A nanobody against a DjlA N-terminal domain-containing protein

The target is a co-chaperone DjlA N-terminal domain-containing protein from Pseudochryseolinea flava, and the sequence used may be a single domain of it.

Target sequence: MSIVMDLMKIFKTDTEGIRRSHVKNLVTVAMADGEVDRDEWSLLVTIAKRLGVSEDEITTIRNNPDGVQFVPPKKYEDRVQQLQDLVSVMTIDSLINLRELELCKKISLRLDILPQMVDEILERNFSRT

Starting nanobody: EVQLVESGGGLVQPGGSLRLSCAASGRTSGTIASGWFRQAPGKGRELVASISGSGGSTYYPDSVEGRFTISRDNAKRMVYLQMNSLRAEDTAVYYCAANVRGRGGIFKGYWGQGTQVTVSS

A model of the two together, with the target as the first chain:
């Protein structure tokens, strides 16, 4: 408990930047072809609300993505969780959009995750269906 | 726990070749991908090669395509980077990386400590 509280105090500003950066990446994937699927948007909003990012703030990010700095989390497992969220938005309707796939792989590289991880997450998700 | 140890770095003249090796030790079951990153002084870290756990899929950015080759020997727990036609801009610390499937299906990432490659006349 005290370690968690100390980390929250130390990373409060960094945590907000990390959350906004993740929401920007989600919006970027969801808008890869210029239009946002309703199911993708609904899942994106659900994820963002869990992070404490309001729907109004999501819309602000969508309208000005260049205003949001890329800020990855420090822990590798948190980076993988962000990548899993991106893949979940991409695959919500069980169709794989090639532009979204390429964006997920580019974002994985910025997270210092090997792009083959995107393929592994996809295989895991489809083998459950 | 997985440990990665790089070797094979050094000083080489432009146009020369080097082969980097990455030895993995510890629990390596479920390795799903390996790769090499590099970081030059004052620059960001960049991926230069990656390979799937089976070895059937590779990736190279344009800056090294045709000059660098990644390979692996899973029986020996080794990953290799053959670097040919080296240029001054290839000077960097090279890091081996691996992604593994851990217990309960949790994905983990591991990095080596790095090996210096210097391309200079």
């Amino acid at each position: 408990m005290s370690i968690v509280m100390d980390l929250m105090k130390i990373f409060k500003t960094d945590t907000e930047g990390i959350r906004r950066s993740h929401v920007k990446n989600l919006v970027t994937v969801a808008m890869a072809d210029g239009e946002v699927d309703r199911d993708e948007w609904s899942l994106l909003v659900t994820i963002a609300k869990r992070l404490g990012v309001s729907e109004d703030e999501i819309t602000t990010i969508r309208n000005n993505p260049d205003g949001v700095q890329f800020v990855p989390p420090k822990k590798y497992e948190d980076r993988v969780q962000q990548l899993q969220d991106l893949v979940s938005v991409m695959t919500i309707d069980s169709l794989i959009n090639l532009r979204e796939l390429e964006l997920c792989k580019k974002i994985s590289l910025r997270l210092d995750i090997l792009p083959q991880m995107v393929d592994e997450i996809l295989e895991r998700n489809f083998s459950r269906t | 726990e997985v440990q990665l140890v790089e070797s094979g770095g050094g000083l080489v003249q432009p146009g020369g070749s080097l082969r980097l090796s990455c030895a993995a030790s510890g629990r390596t079951s479920g390795t799903i991908a390996s790769g090499w990153f590099r970081q030059a002084p004052g620059k960001g870290r960049e991926l230069v090669a990656s390979i799937s756990g089976s070895g059937g899929s590779t990736y190279y950015p344009d800056s090294v395509e045709g000059r660098f080759t990644i390979s692996r020997d899973n029986a020996k727990r080794m990953v290799y980077l053959q670097m040919n036609s080296l240029r001054a801009e290839d000077t960097a610390v090279y890091y081996c990386a691996a992604n593994v499937r851990g217990r309960g299906g949790i994905f983990k990432g591991y990095w080596g400590q790095g090996t210096q490659v210097t391309v200079s006349s």

Numbering runs sequentially along each chain, not by an antibody scheme. The site is mostly helical, with a loop at target residues D112 to L114. It combines hydrophobic side chains (V80, L109, L114, P115, M117) with polar and charged ones (Y76, D112, Q116, E120, R124).

In the starting binder, I32 and A33 of CDR1, S50 of CDR2, and N99, R101, G105 and F107 of CDR3 meet this surface, along with framework residues F37, L47 and W111. All structures, and all verdicts on whether a mutation helps, harms or maintains binding, come from computation rather than measurement. Each step mutates the working design, the best so far, and is compared with it.

1. What does N99D do in the binder's CDR3? Result: The variant scores far below the working design. N99 hydrogen-bonds to target Y76 and the backbone of L114, and rests against L114 and M117. With aspartate, no reliable complex is predicted. A negative charge may be costly among these hydrophobic neighbours, at least in this binder sequence.

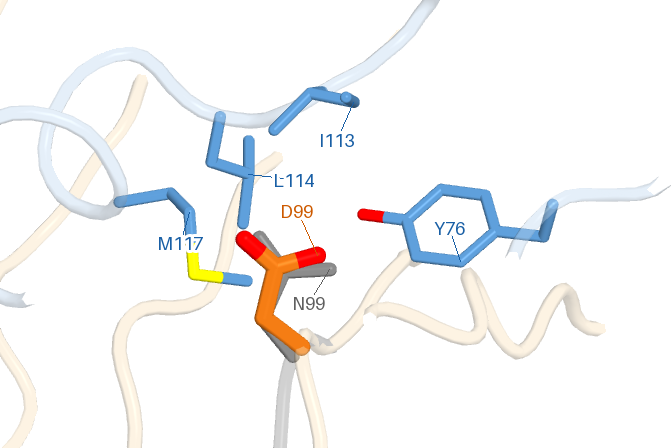
N99D overlaid on the earlier pose near target Y76, L114 and M117, with the old side chain gray, the new one orange and target residues blue. The close-ups each come from a single predicted structure, whose polar contacts are dashed; some don't hold up in repeat predictions, and the text doesn't count them.

2. How does S57N+K108E, in CDR2 and CDR3, fare? Result: It is far inferior by the score. Binder S57 only grazes target Q116, and binder K108 only grazes target Y76, yet the variant cannot be placed with confidence. Such slight contacts do not explain the loss, and neither mutation is tested alone.

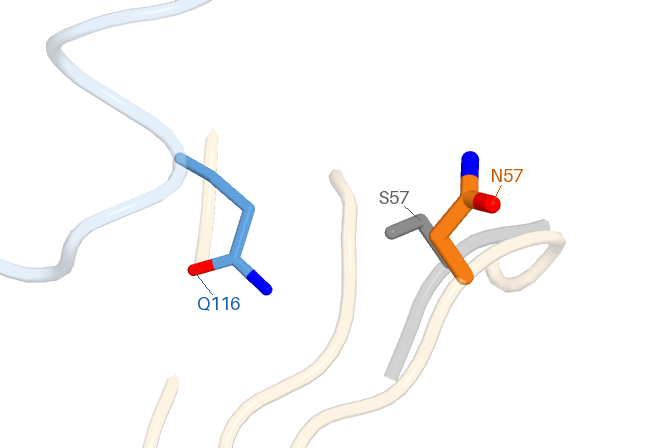
S57N superimposed on the earlier pose, beside target Q116.

3. What follows from S50I+S57R, both in CDR2? Result: The pair scores far below the working design. Isoleucine lacks the hydroxyl with which S50 can hydrogen-bond to target Q116, and arginine adds bulk and charge near the same residue. Either could account for the absence of a dependable pose.

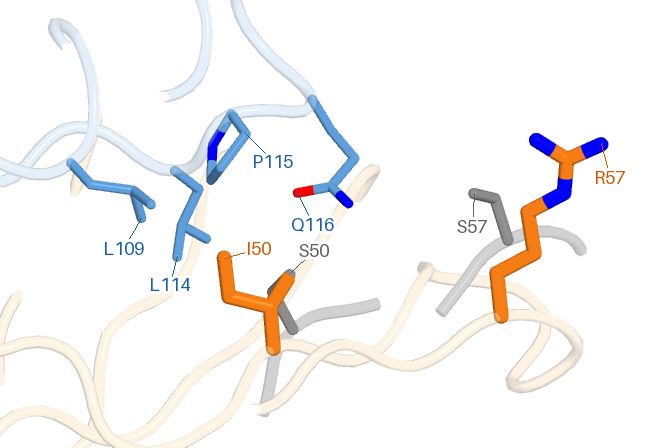
S50I+S57R with target L109, L114, P115 and Q116.

4. How does the CDR3 pair R101G+G109S compare? Result: By the score, it is far inferior. Binder R101 forms a salt bridge with target E120, while binder G109 hardly reaches target Y76. The variant has no trustworthy pose. Removing the salt bridge is a plausible cause, but this step cannot separate the two mutations.

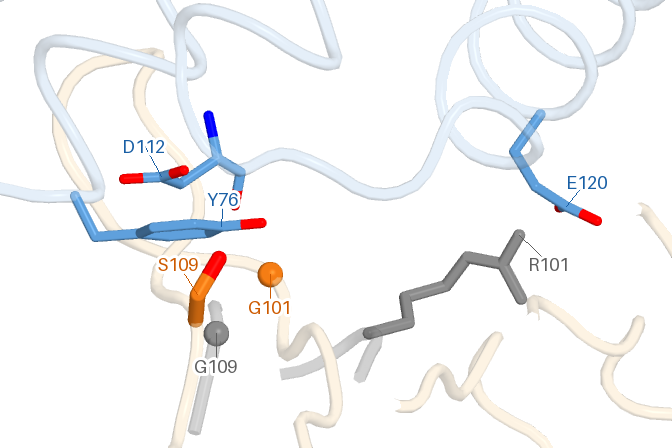
R101G+G109S laid over the earlier pose, with target Y76, D112 and E120.

5. What is the effect of I51L+G109R, in CDR2 and CDR3? Result: This variant scores far below the working design. Both original residues are marginal to the interface, I51 near target Q116 and G109 near target Y76, and the new complex is uncertain. Arginine may crowd the interface or leucine may shift CDR2, but the contacts do not settle it.

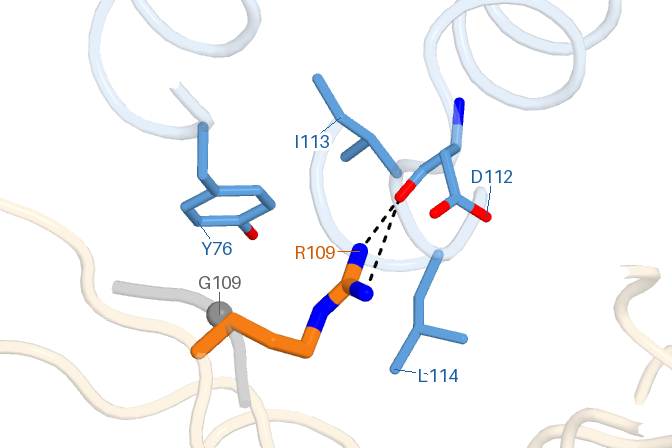
Binder G109R with target Y76, D112, I113 and L114.

6. Where does T58L, in CDR2, stand? Result: It scores far below the working design. T58 merely brushes target Q116, and the leucine variant yields no convincing complex. Threonine's branched side chain often supports an extended backbone, so its role could be structural, though the contacts offer no explanation.

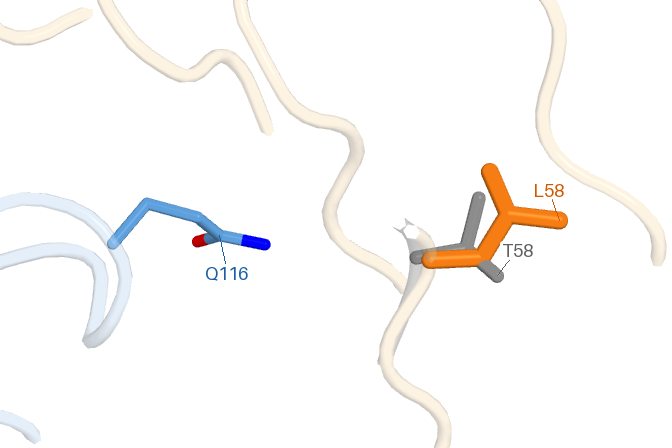
T58L overlaid on the earlier pose, next to target Q116.

7. What happens with I32H+A33Y in CDR1? Result: The score marks it as far inferior. I32 lies against target E120, and the small A33 fits against target L114 and Q116. No reliable pose remains after the change. Tyrosine may be too large for the space alanine fills, although histidine could also contribute.

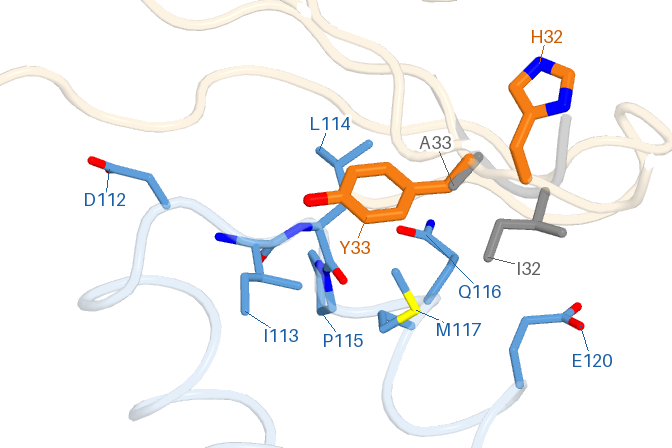
I32H+A33Y placed on the earlier pose, with target L114, Q116, M117 and E120.

8. How does the single mutation I32T perform? Result: The variant scores far below the working design. Threonine keeps isoleucine's branching but is shorter and more polar, and the binder's placement becomes uncertain. This suggests that the nonpolar bulk of I32 matters, even though its target partner, E120, is charged.

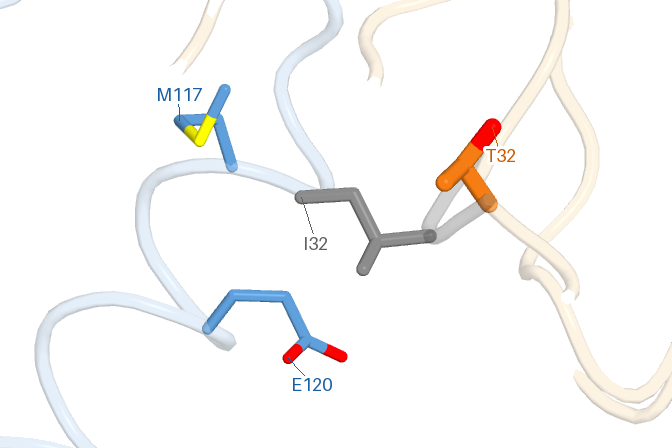
I32T superimposed on the earlier pose, near target M117 and E120.

9. What does Y59M do in CDR2? Result: It scores above the working design and is carried forward. Y59 only skims target L109 and Q116, whereas M59 settles against target L109 and P115. A flexible, nonpolar side chain probably follows this hydrophobic patch more closely than a rigid aromatic ring can.

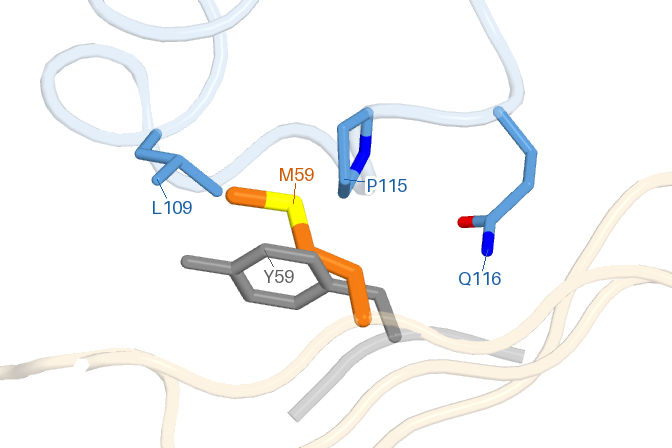
Y59M with target L109, P115 and Q116.

10. How does R101Y fare in CDR3? Result: It is far inferior by the score. Neutral tyrosine cannot reproduce arginine's salt bridge with target E120, and no dependable complex emerges. Unlike step 4, this step isolates position 101, supporting the inference that a long, positive side chain suits it.

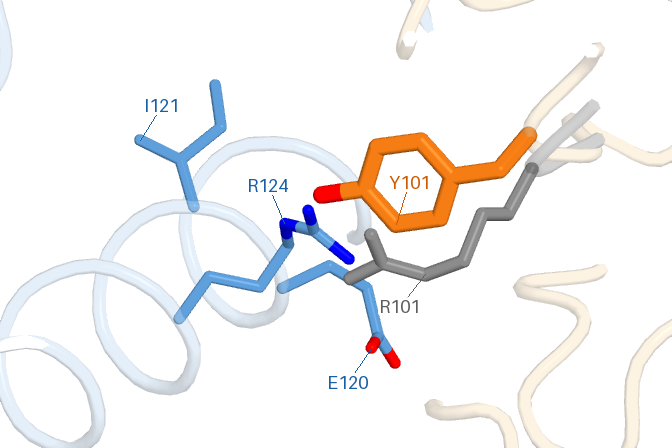
R101Y with target E120, I121 and R124.

11. What does S50I do on its own? Result: It scores far below the working design. The serine that hydrogen-bonds to target Q116 gives way to a larger, nonpolar residue, and the pose is no longer reliable. In this background, the loss needs no help from the S57R that accompanies it in step 3.

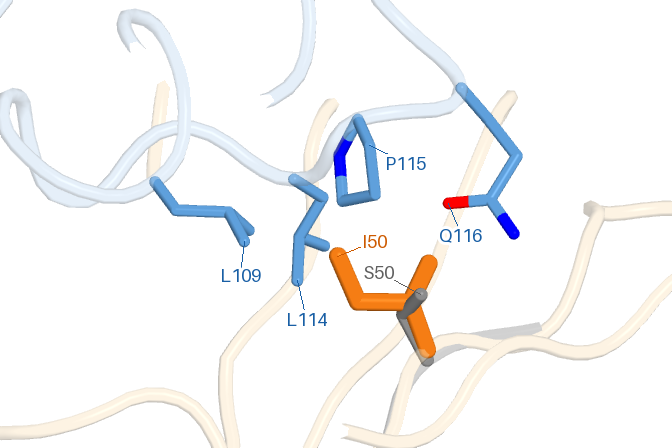
S50I laid over the earlier pose, with target L109, L114, P115 and Q116.

12. What about S50G at the same position? Result: By the score, glycine is also far inferior. It has no side chain to cause crowding, yet the complex is again uncertain. Excess bulk therefore cannot explain both substitutions, and losing the hydrogen bond to target Q116 is the likelier common cause.

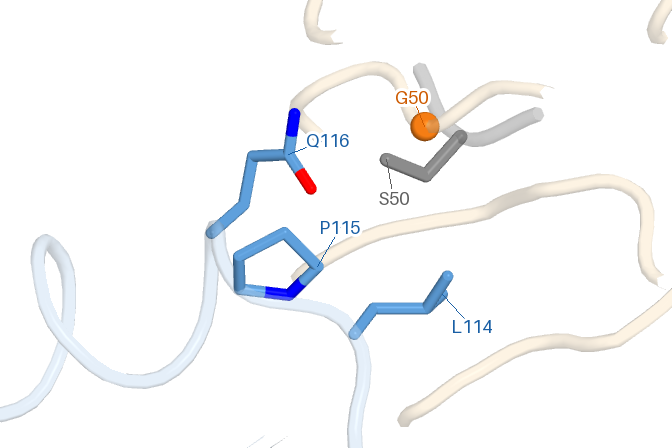
S50G with target L114, P115 and Q116.

13. How does S50Y+I51Y compare? Result: The double mutant scores far below the working design. Two large rings replace a hydrogen-bonding partner of target Q116 and a neighbour that scarcely meets it, leaving no credible pose. Tyrosine's hydroxyl probably sits too far out to stand in for serine's, but the share due to I51Y is unknown.

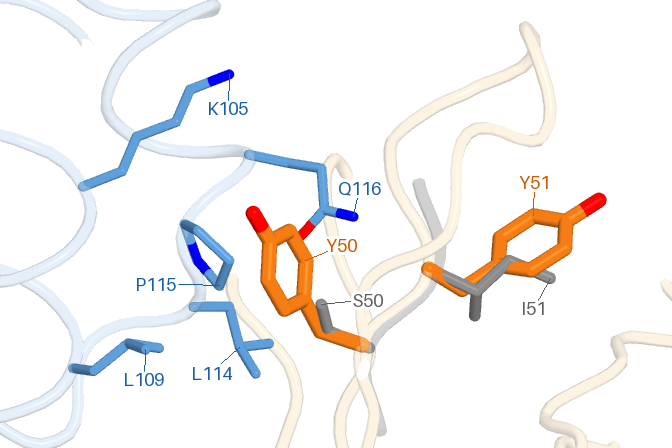
S50Y+I51Y overlaid on the earlier pose, with target K105, L109, L114, P115 and Q116.

14. What is the effect of G109Y in CDR3? Result: The variant is inferior by the score. The new tyrosine presses against target Y76, which glycine hardly reaches. However, binder N99 loses its hydrogen bonds to target Y76 and the L114 backbone, as well as its packing against L114. The added contact appears to cost more than it supplies.

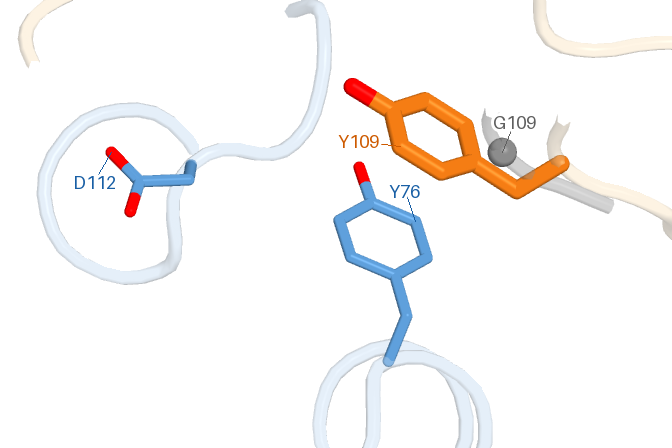
Binder G109Y with target Y76 and D112.

15. What follows from K108M+G109S in CDR3? Result: The pair is superior by the score, and both mutations join the working design. M108, like the lysine before it, only grazes target Y76, but S109 now rests against that ring without displacing the contacts of binder N99. Framework R45 also gains a salt bridge with target D112. Serine's modest size may suit the gap, although neither mutation can be credited alone.

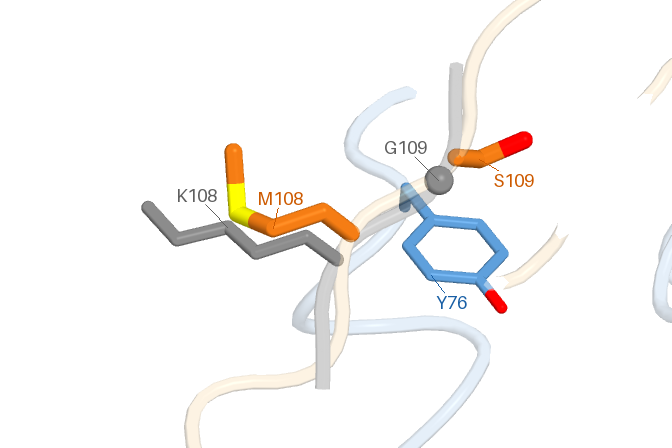
K108M+G109S beside target Y76.

16. Where does S57E, in CDR2, stand? Result: It scores far below the working design. S57 makes only glancing contact with target Q116, so the contacts do not explain why the glutamate variant lacks a reliable pose. All three replacements tried here are larger than serine, which hints at a size limit, but only this one is tested alone.

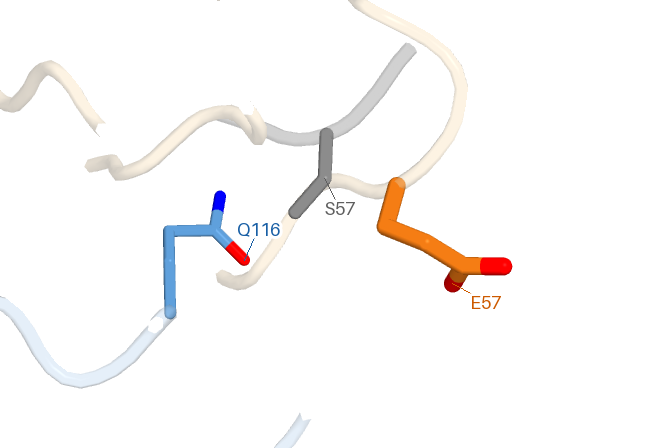
S57E beside target Q116.

17. What does N99D do in the present working design? Result: This time it scores above the working design and is kept. D99 retains the hydrogen bonds to target Y76 and the L114 backbone, still lies against L114 and M117, and adds packing against Y76. The only differences from step 1 are Y59M and K108M+G109S. These may steady the interface enough to accommodate aspartate, though which of them matters is not established.

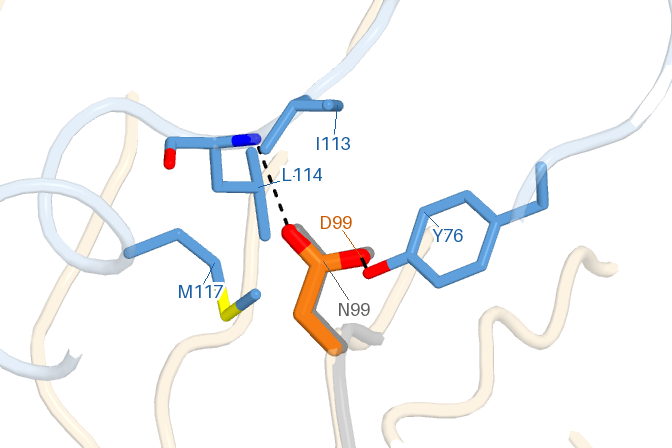
N99D with target Y76, I113, L114 and M117.

18. How does M59V perform in CDR2? Result: It scores about level with the working design, which keeps M59. At this stage methionine rests against target P115, and valine does the same, although binder S50 loses its own packing against that proline. A shorter hydrophobic side chain seems sufficient at position 59.

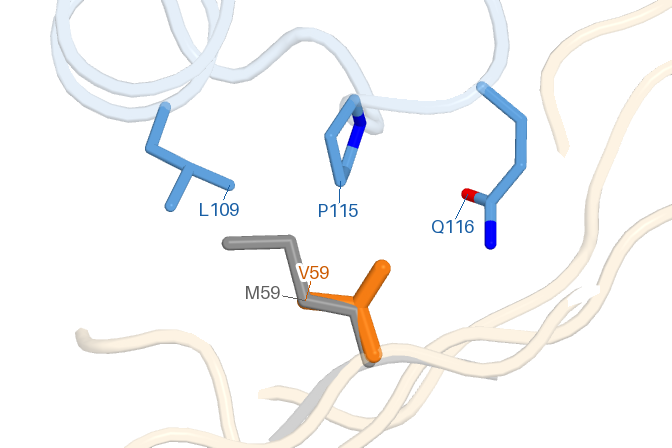
M59V with target L109, P115 and Q116.

The best design overall is the one from step 17, carrying Y59M+N99D+K108M+G109S. It scores far above the starting nanobody, and its interface is predicted with confidence.

Final nanobody: EVQLVESGGGLVQPGGSLRLSCAASGRTSGTIASGWFRQAPGKGRELVASISGSGGSTMYPDSVEGRFTISRDNAKRMVYLQMNSLRAEDTAVYYCAADVRGRGGIFMSYWGQGTQVTVSS

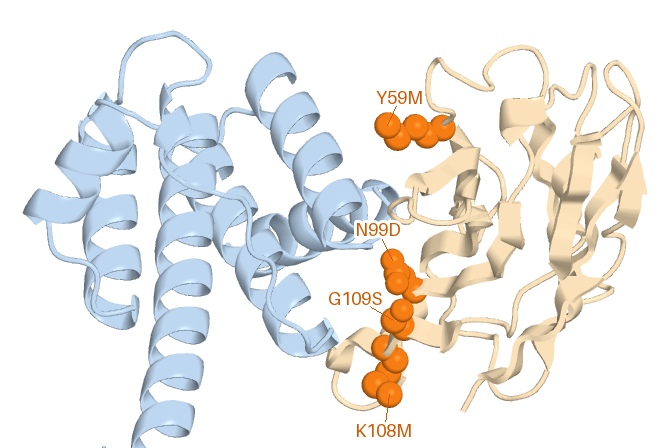
The whole final complex, with the target pale blue, the binder pale orange and the side chains that differ from the start as orange spheres.

What does this target want from a binder? The predictions favor hydrophobic cover combined with well-placed polar groups. Binder A33 and F37 cover target L114, binder L47 meets target L109, binder I32 lies against target M117 and E120, and binder F107 spans target V80, M117, E120 and R124. Of these, only I32 is probed alone, and it is preferred to threonine. At binder position 59, a nonpolar side chain such as methionine or valine suits target P115.

Among the polar contacts, the predictions favor serine at binder position 50 for target Q116 and arginine at 101 for target E120, while binder R45 pairs with target D112. Binder position 99 should keep its hydrogen bonds to target Y76 and the L114 backbone. Aspartate is preferred there only in the design that already has M59, M108 and S109, the last of which sits against target Y76.

The predictions argue against replacing binder S50 or R101, and against bulk at binder position 109 that disturbs the contacts of position 99. They also favor leaving binder S57 and T58 in place, since even these lightly engaged residues cannot be assumed free to change.